# Fitting an antibody to an acidic and aromatic site on CutA

An exposed carboxylate is well solvated, so a binder that covers one must make up for the water it displaces. An aromatic ring asks instead for close nonpolar packing. This site on the cation tolerance protein CutA from Pseudoalteromonas posed both problems to an antibody Fv, across a surface of helices, strands and loops.

CutA sequence: MATPYRLVMTTCGTQTQARDIARQLVTNKQAACVNILPSVESIYMWQGEVTQDSEYKLMIKTHVDFVTAVMETIHRLHAYDVPEIQVIEVGAGSRDYFNWIDEVLN

Starting Fv: VH: QVQLVQSGAEVKKPGASVKVSCKAFGYTFTNFAIHWVRQAPGQGLEWVGWILVSIGLTNYAQKFQGRVTMTRDTSISTAYMELSRLRSDDTAVYYCARGAIAKATIGIWGQGTMVTVSS VL: DIQMTQSPSSVSASVGDRVTIACRASESVDHLLNWYQQRPGKAPQLLIYAASWLQSGVPSRFSGSGSGTDFTLTINSLQPEDFATYYCQQTLYRPRTFGGGTKLEIK

The predicted pose of the binder on its target:
Amino acid sequence: MATPYRLVMTTCGTQTQARDIARQLVTNKQAACVNILPSVESIYMWQGEVTQDSEYKLMIKTHVDFVTAVMETIHRLHAYDVPEIQVIEVGAGSRDYFNWIDEVLN
Amino acid sequence: QVQLVQSGAEVKKPGASVKVSCKAFGYTFTNFAIHWVRQAPGQGLEWVGWILVSIGLTNYAQKFQGRVTMTRDTSISTAYMELSRLRSDDTAVYYCARGAIAKATIGIWGQGTMVTVSS
Amino acid sequence: DIQMTQSPSSVSASVGDRVTIACRASESVDHLLNWYQQRPGKAPQLLIYAASWLQSGVPSRFSGSGSGTDFTLTINSLQPEDFATYYCQQTLYRPRTFGGGTKLEIK
């Protein structure tokens, strides 16, 4: 049974963008915390060729009630028109950490 | 073949509104954003705004905020830009263009729609 | 809004010449800078994205460089079809502002 907590994932091409999105989410109380993982190598097929980029992965800690708002903020700020966004259900976690998320988002 | 086809030229008086259409062909319309860019005669390109087709989320350049509305009708794969309270300096060619998935690019452009605002 | 300044506003050149066009942003846009070519009476076409990546189908004589605030488009052996107006565009922030354009004319 999933908890009401969510991990939202997105990938940015620049550090400036990753920081801008993260700050906006936390300032607006849409996320309790955002991790920014630098030096993420993205390898994918683009226009018929294997392409490699160095990117930034955001891991956004939030609650199910804020997911829509988080995704809208990402779309508004992200340089990519159609960015990678995934929402992952959190199955379990420490009760004190979840309590902290509740406090921050209220 | 991927293309965007825009509605025809418009002549309007100051104070009126114009609604330009942009019909998408050859791809899944709801998977992309549509940008609107204008170009006054003899001038450079100016970004007007953008709509994320799947959910209808919009973002407009500040100078157009309050006068521009971007919408879409997914049943006919068509995006719209409506500009109200027209002024003579709104005279321009208006382009729609498709953004790329997971890139900050505008790769596919419509043919442009000339909007002329004159008294 | 980010101001994008292109220089020169126009340049005259001959077929076979090397041409460079500069674009300066009012603040850092990292590497999120596109270049477009517009032939008279036509819609713009994407040449280069993310400062230095060639769009599919663009000849290798085009190249882009730079990051932060200063960017350059280079055409290494000018061809007759290259006489057009060139625009830079930053894509980090919205509005996604364009430079004022550089018109490349035949000498």

All structures and outcomes here came from computational assessment of the interface, with nothing measured in a laboratory. Antibody residues are marked VH or VL and numbered sequentially along each chain. Each round made one change to the incumbent, the best design up to that point.

## Round 1: VH G99W

VH G99W, in CDR-H3, reduced predicted binding. The glycine had only grazed CutA Asp81, and the tryptophan could not be placed reliably. The position may have lacked room for a side chain, or needed glycine's backbone freedom.

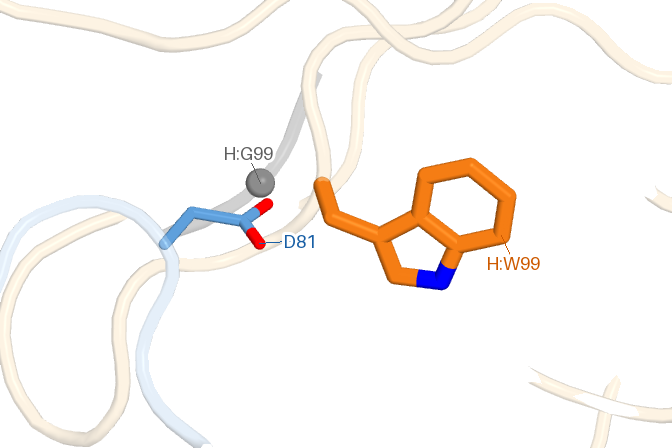
VH G99W near CutA Asp81, with the old residue gray, the new one orange and the target blue. Throughout, dashed lines are the polar contacts of just the one model drawn; the text follows the consensus of the predictions, so the two can differ.

## Round 2: VL H31T

With VL H31T in CDR-L1, predicted binding was essentially unchanged. Histidine had rested against CutA Thr14, whereas threonine found no consistent partner. That contact apparently contributed little. As with every tie, the incumbent stayed.

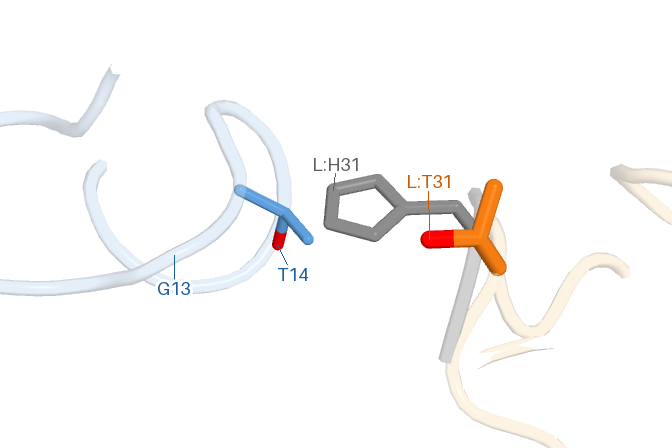
VL H31T beside CutA Gly13 and Thr14.

## Round 3: VH A102V

VH A102V, in CDR-H3, ranked level with the incumbent. Both residues packed against CutA Tyr80 and made a backbone-to-backbone hydrogen bond with CutA Val82, so valine's extra carbons reached no new partner. Elsewhere, VL Trp53 lost its packing against CutA Thr51.

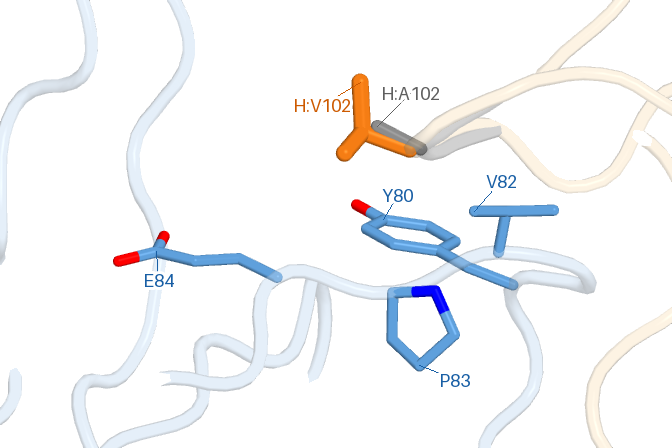
VH A102V with CutA Tyr80, Val82, Pro83 and Glu84.

## Round 4: VL Y93D

The CDR-L3 change VL Y93D left predicted binding about the same. Tyrosine had skimmed CutA Thr16 and Asp20, and aspartate held no lasting contact. Hydrogen bonds from VL Asp30 to CutA Thr14 and Thr16, and from VL Ser56 to CutA Gln47, disappeared, while VH Leu57 met CutA Glu72. Those bonds may have been worth little, or the new packing offset them.

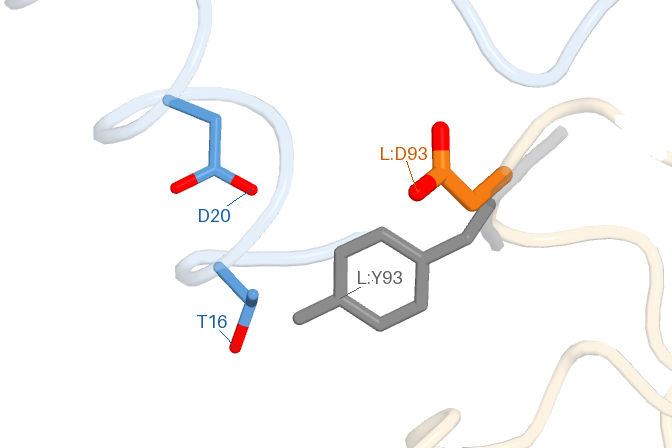
VL Y93D near CutA Thr16 and Asp20.

## Round 5: VH K103I

VH K103I, in CDR-H3, ranked lower. Lysine had formed a salt bridge with CutA Asp53, hydrogen-bonded to CutA Tyr44, and lain against that ring and CutA Trp46. Isoleucine had no dependable modelled position. Lysine probably suited these strands because it offers both a hydrocarbon stem for the rings and a charged tip for the acid.

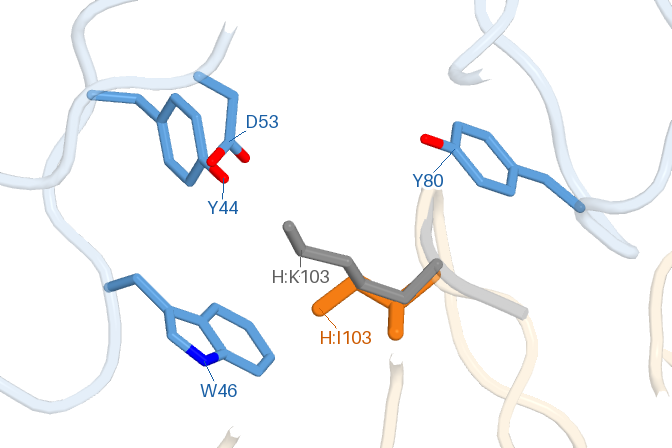
VH K103I among CutA Tyr44, Trp46, Asp53 and Tyr80.

## Round 6: VL R94P

After VL R94P in CDR-L3, predicted binding was reduced. Arginine had hydrogen-bonded to the backbone of CutA Arg76 and His78 and paired with CutA Asp81; proline's placement was uncertain. Proline donates no hydrogen bond and restricts its own backbone, and either could have caused the loss.

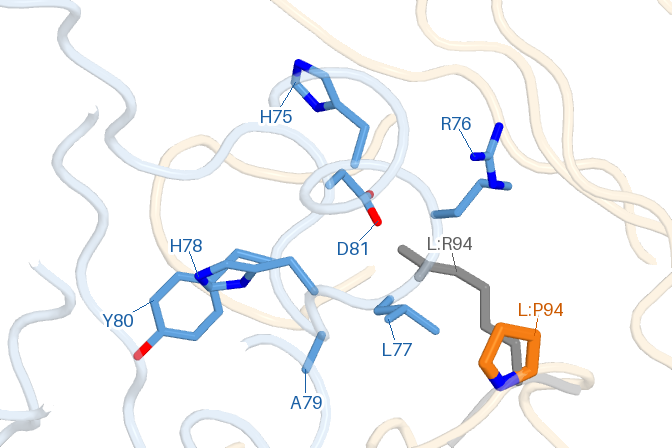
VL R94P beside CutA residues His75 through Asp81.

## Round 7: VH T105F

VH T105F, in CDR-H3, improved predicted binding and was carried forward. Threonine had made only glancing contact with CutA Asp81, but phenylalanine settled against CutA Trp46. Burying one ring against another plausibly outweighed two losses: the VL Ser56 hydrogen bond to CutA Gln47 and the VL Arg94 salt bridge to CutA Asp81.

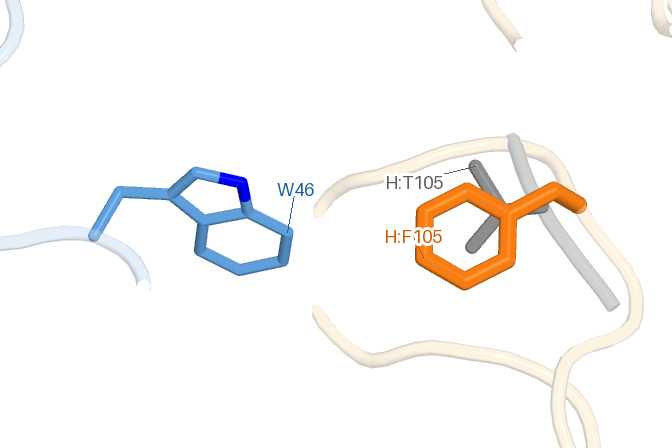
VH T105F with CutA Trp46.

## Round 8: VH G99N

VH G99N ranked lower than the new incumbent. Asparagine packed against CutA Asp81, which glycine had scarcely reached, and VH Trp50, VL Tyr49 and VL Ser56 gained contacts. However, VH Ile101 and Ala102 lost their hold on CutA Tyr80 and Val82, including the backbone hydrogen bond. Together with round 1, this suggested that CDR-H3 needed glycine here to sit well.

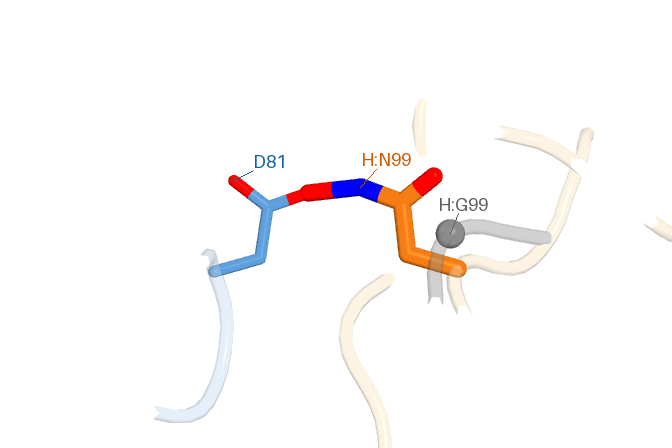
VH G99N next to CutA Asp81.

## Round 9: VH A33K

In CDR-H1, VH A33K reduced predicted binding. Lysine kept alanine's packing against CutA Asp81 and hydrogen-bonded to the backbone of CutA His75, but formed no salt bridge. Although VH Trp50 and VL Tyr49 gained packing, VH Leu57 left CutA His75 and VL Asp30 lost its hydrogen bonds to the CutA threonines. The longer side chain may have shifted the whole Fv.

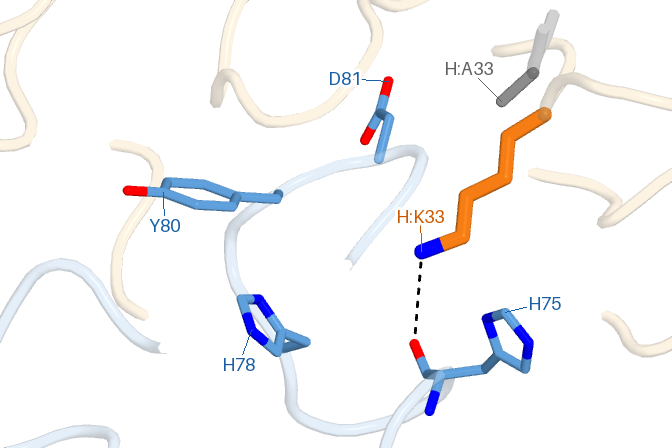
VH A33K with CutA His75, His78, Tyr80 and Asp81.

## Round 10: VH W50K

VH W50K, in CDR-H2, made no appreciable difference to predicted binding. In the incumbent, tryptophan only brushed CutA His75 and Asp81, while lysine formed a salt bridge with that aspartate. The cost of stripping water from the new charge may have cancelled the attraction.

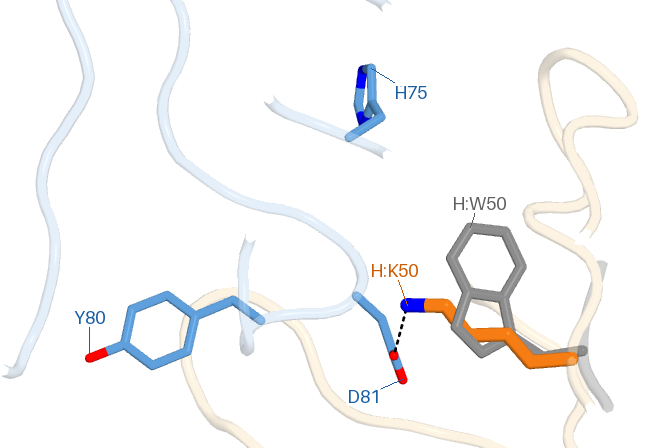
VH W50K near CutA His75, Tyr80 and Asp81.

## Round 11: VL R96V

The CDR-L3 variant VL R96V ranked alongside the incumbent. Arginine had hydrogen-bonded to the backbone of CutA Ala79 and paired with CutA Asp81, and valine kept neither interaction. Meanwhile VL Arg94 regained its salt bridge to that aspartate and VL Tyr49 packed against CutA Trp46. One arginine seemingly covered for the other.

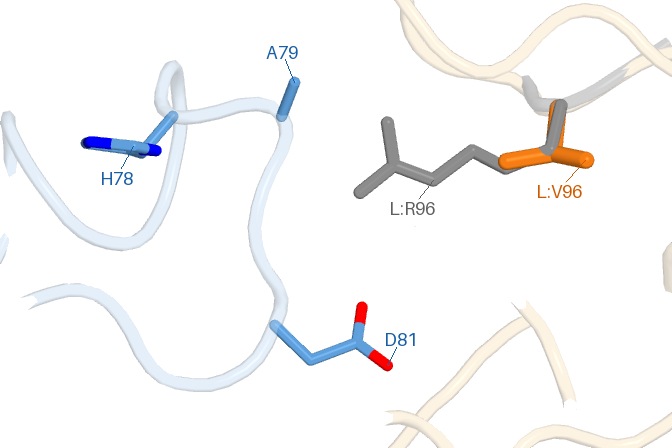
VL R96V beside CutA His78, Ala79 and Asp81.

## Round 12: VL R94Y

With VL R94Y, predicted binding held roughly steady. Arginine had hydrogen-bonded to the backbone of CutA His75, Arg76 and His78; tyrosine kept the last of these. VL Tyr49 gained packing against CutA Trp46, while VH Ala102 left CutA Tyr80 and VL Arg96 lost its salt bridge. Lost charge alone therefore seemed unlikely to explain proline's result in round 6.

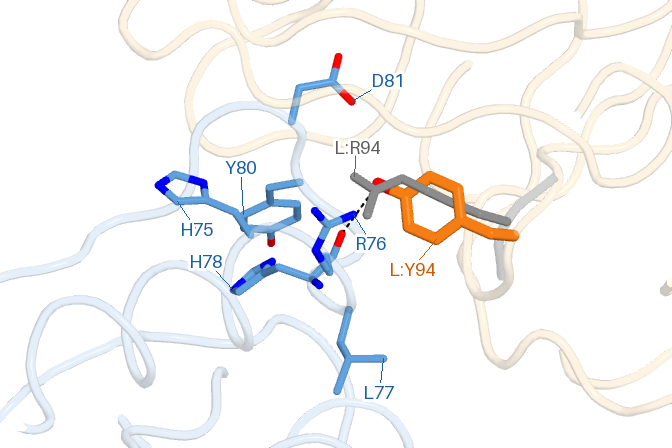
VL R94Y with CutA His75, Arg76, His78 and Asp81.

## Round 13: VL T91A

VL T91A, in CDR-L3, ranked higher and joined VH T105F in the incumbent. Both threonine and alanine made only marginal contact with CutA Ala79, so direct contacts did not explain the gain. VL Arg94 recovered its salt bridge with CutA Asp81, perhaps because the smaller residue let the loop settle differently.

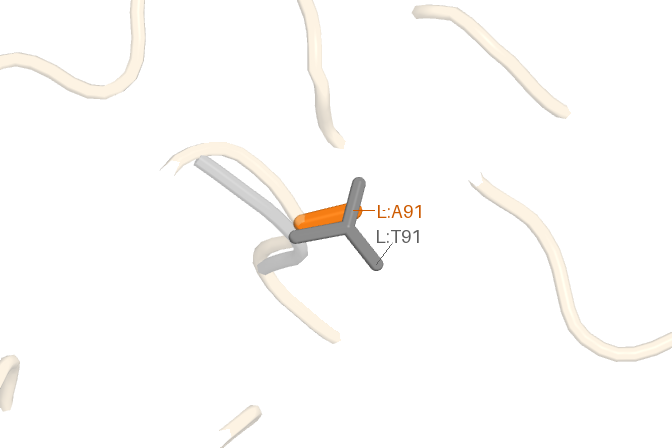
VL T91A, with no CutA residue near enough to be drawn.

## Round 14: VH F32T

VH F32T, in CDR-H1, left predicted binding effectively unchanged. Phenylalanine had grazed CutA Val82, and threonine touched it and CutA Asp81 just as lightly. VL Tyr49 and Trp53 gained packing against CutA Trp46 without evident net benefit. The ring appeared dispensable.

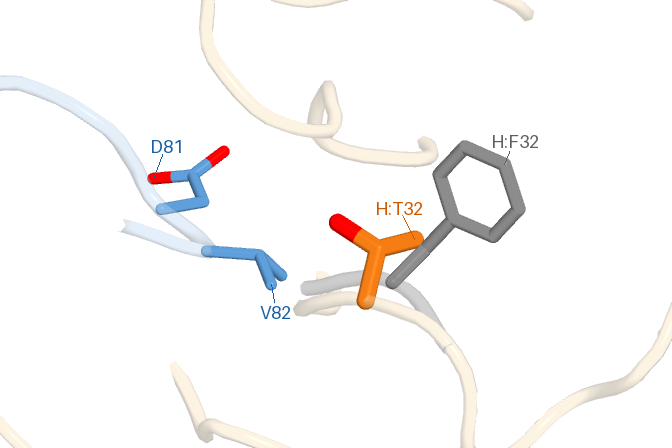
VH F32T near CutA Asp81 and Val82.

## Round 15: VH A100G

In CDR-H3, VH A100G ranked about even with the incumbent. Both residues lay at the edge of contact with CutA Asp81 and Val82, and no other contacts changed. The methyl group evidently did little.

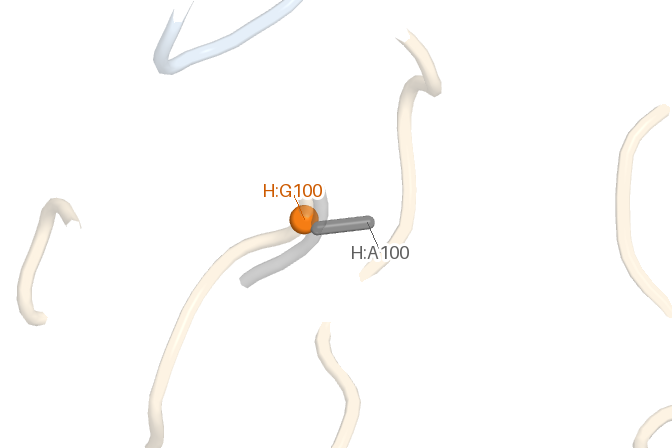
VH A100G, shown without CutA residues because none lay close enough.

## Round 16: VH A104F

VH A104F, also in CDR-H3, reduced predicted binding sharply. Alanine had fitted against CutA Ala79, whereas phenylalanine lay against CutA Tyr80. VH Lys103 gained a backbone hydrogen bond with CutA Asp81, and VH Ile101 came away from CutA Val82. The ring probably overfilled a methyl-sized space and displaced the loop.

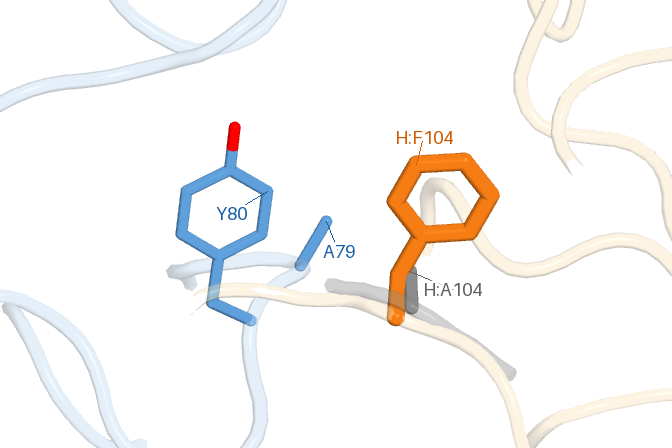
VH A104F beside CutA Ala79 and Tyr80.

## Round 17: VH A102R

With VH A102R, predicted binding improved, and the change was kept. Arginine preserved the backbone hydrogen bond with CutA Val82, exchanged packing against CutA Tyr80 for CutA Tyr44, and added a salt bridge with CutA Glu55. Its advantage over alanine and valine likely lay in having the length and charge to engage a previously unpaired target acid.

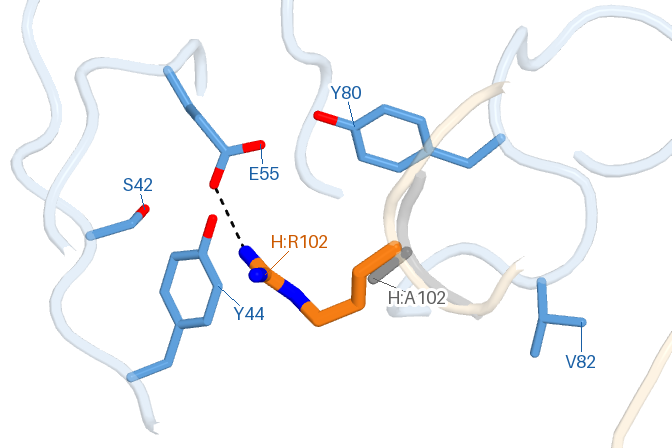
VH A102R among CutA Ser42, Tyr44, Glu55, Tyr80 and Val82.

## The resulting design

The best design of the series combined VH T105F, VL T91A and VH A102R. It ranked far higher than the start, although its interface was predicted with only moderate confidence.

Final Fv: VH: QVQLVQSGAEVKKPGASVKVSCKAFGYTFTNFAIHWVRQAPGQGLEWVGWILVSIGLTNYAQKFQGRVTMTRDTSISTAYMELSRLRSDDTAVYYCARGAIRKAFIGIWGQGTMVTVSS VL: DIQMTQSPSSVSASVGDRVTIACRASESVDHLLNWYQQRPGKAPQLLIYAASWLQSGVPSRFSGSGSGTDFTLTINSLQPEDFATYYCQQALYRPRTFGGGTKLEIK

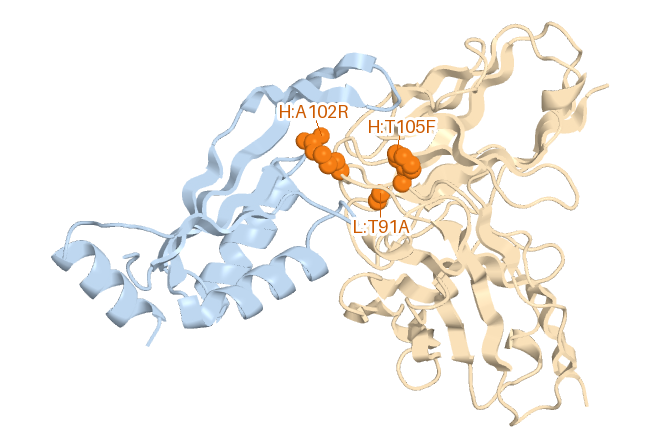
The final complex, with CutA pale blue, the Fv pale orange and side chains that differ from the start as orange spheres.

## What CutA wants from a binder

The predictions favored a CDR-H3 that answered both the acids and the rings. Long, positive side chains at VH 102 and 103 paired with CutA Glu55 and Asp53 while packing against CutA Tyr44, and an aromatic residue at VH 105 covered CutA Trp46.

Along the CutA loop from Ala79 to Val82, they favored small residues: glycine at VH 99 and alanine at VH 33, VH 104 and VL 91. CutA Asp81 was met by VH His35, VL Arg94 and VL Arg96. Either arginine could be exchanged singly, VL 94 for tyrosine or VL 96 for valine, and adding a lysine nearby brought no predicted gain.

The changes to avoid, on these predictions, were isoleucine in place of VH Lys103, proline at VL 94, and added bulk at VH 33, VH 99 and, above all, VH 104.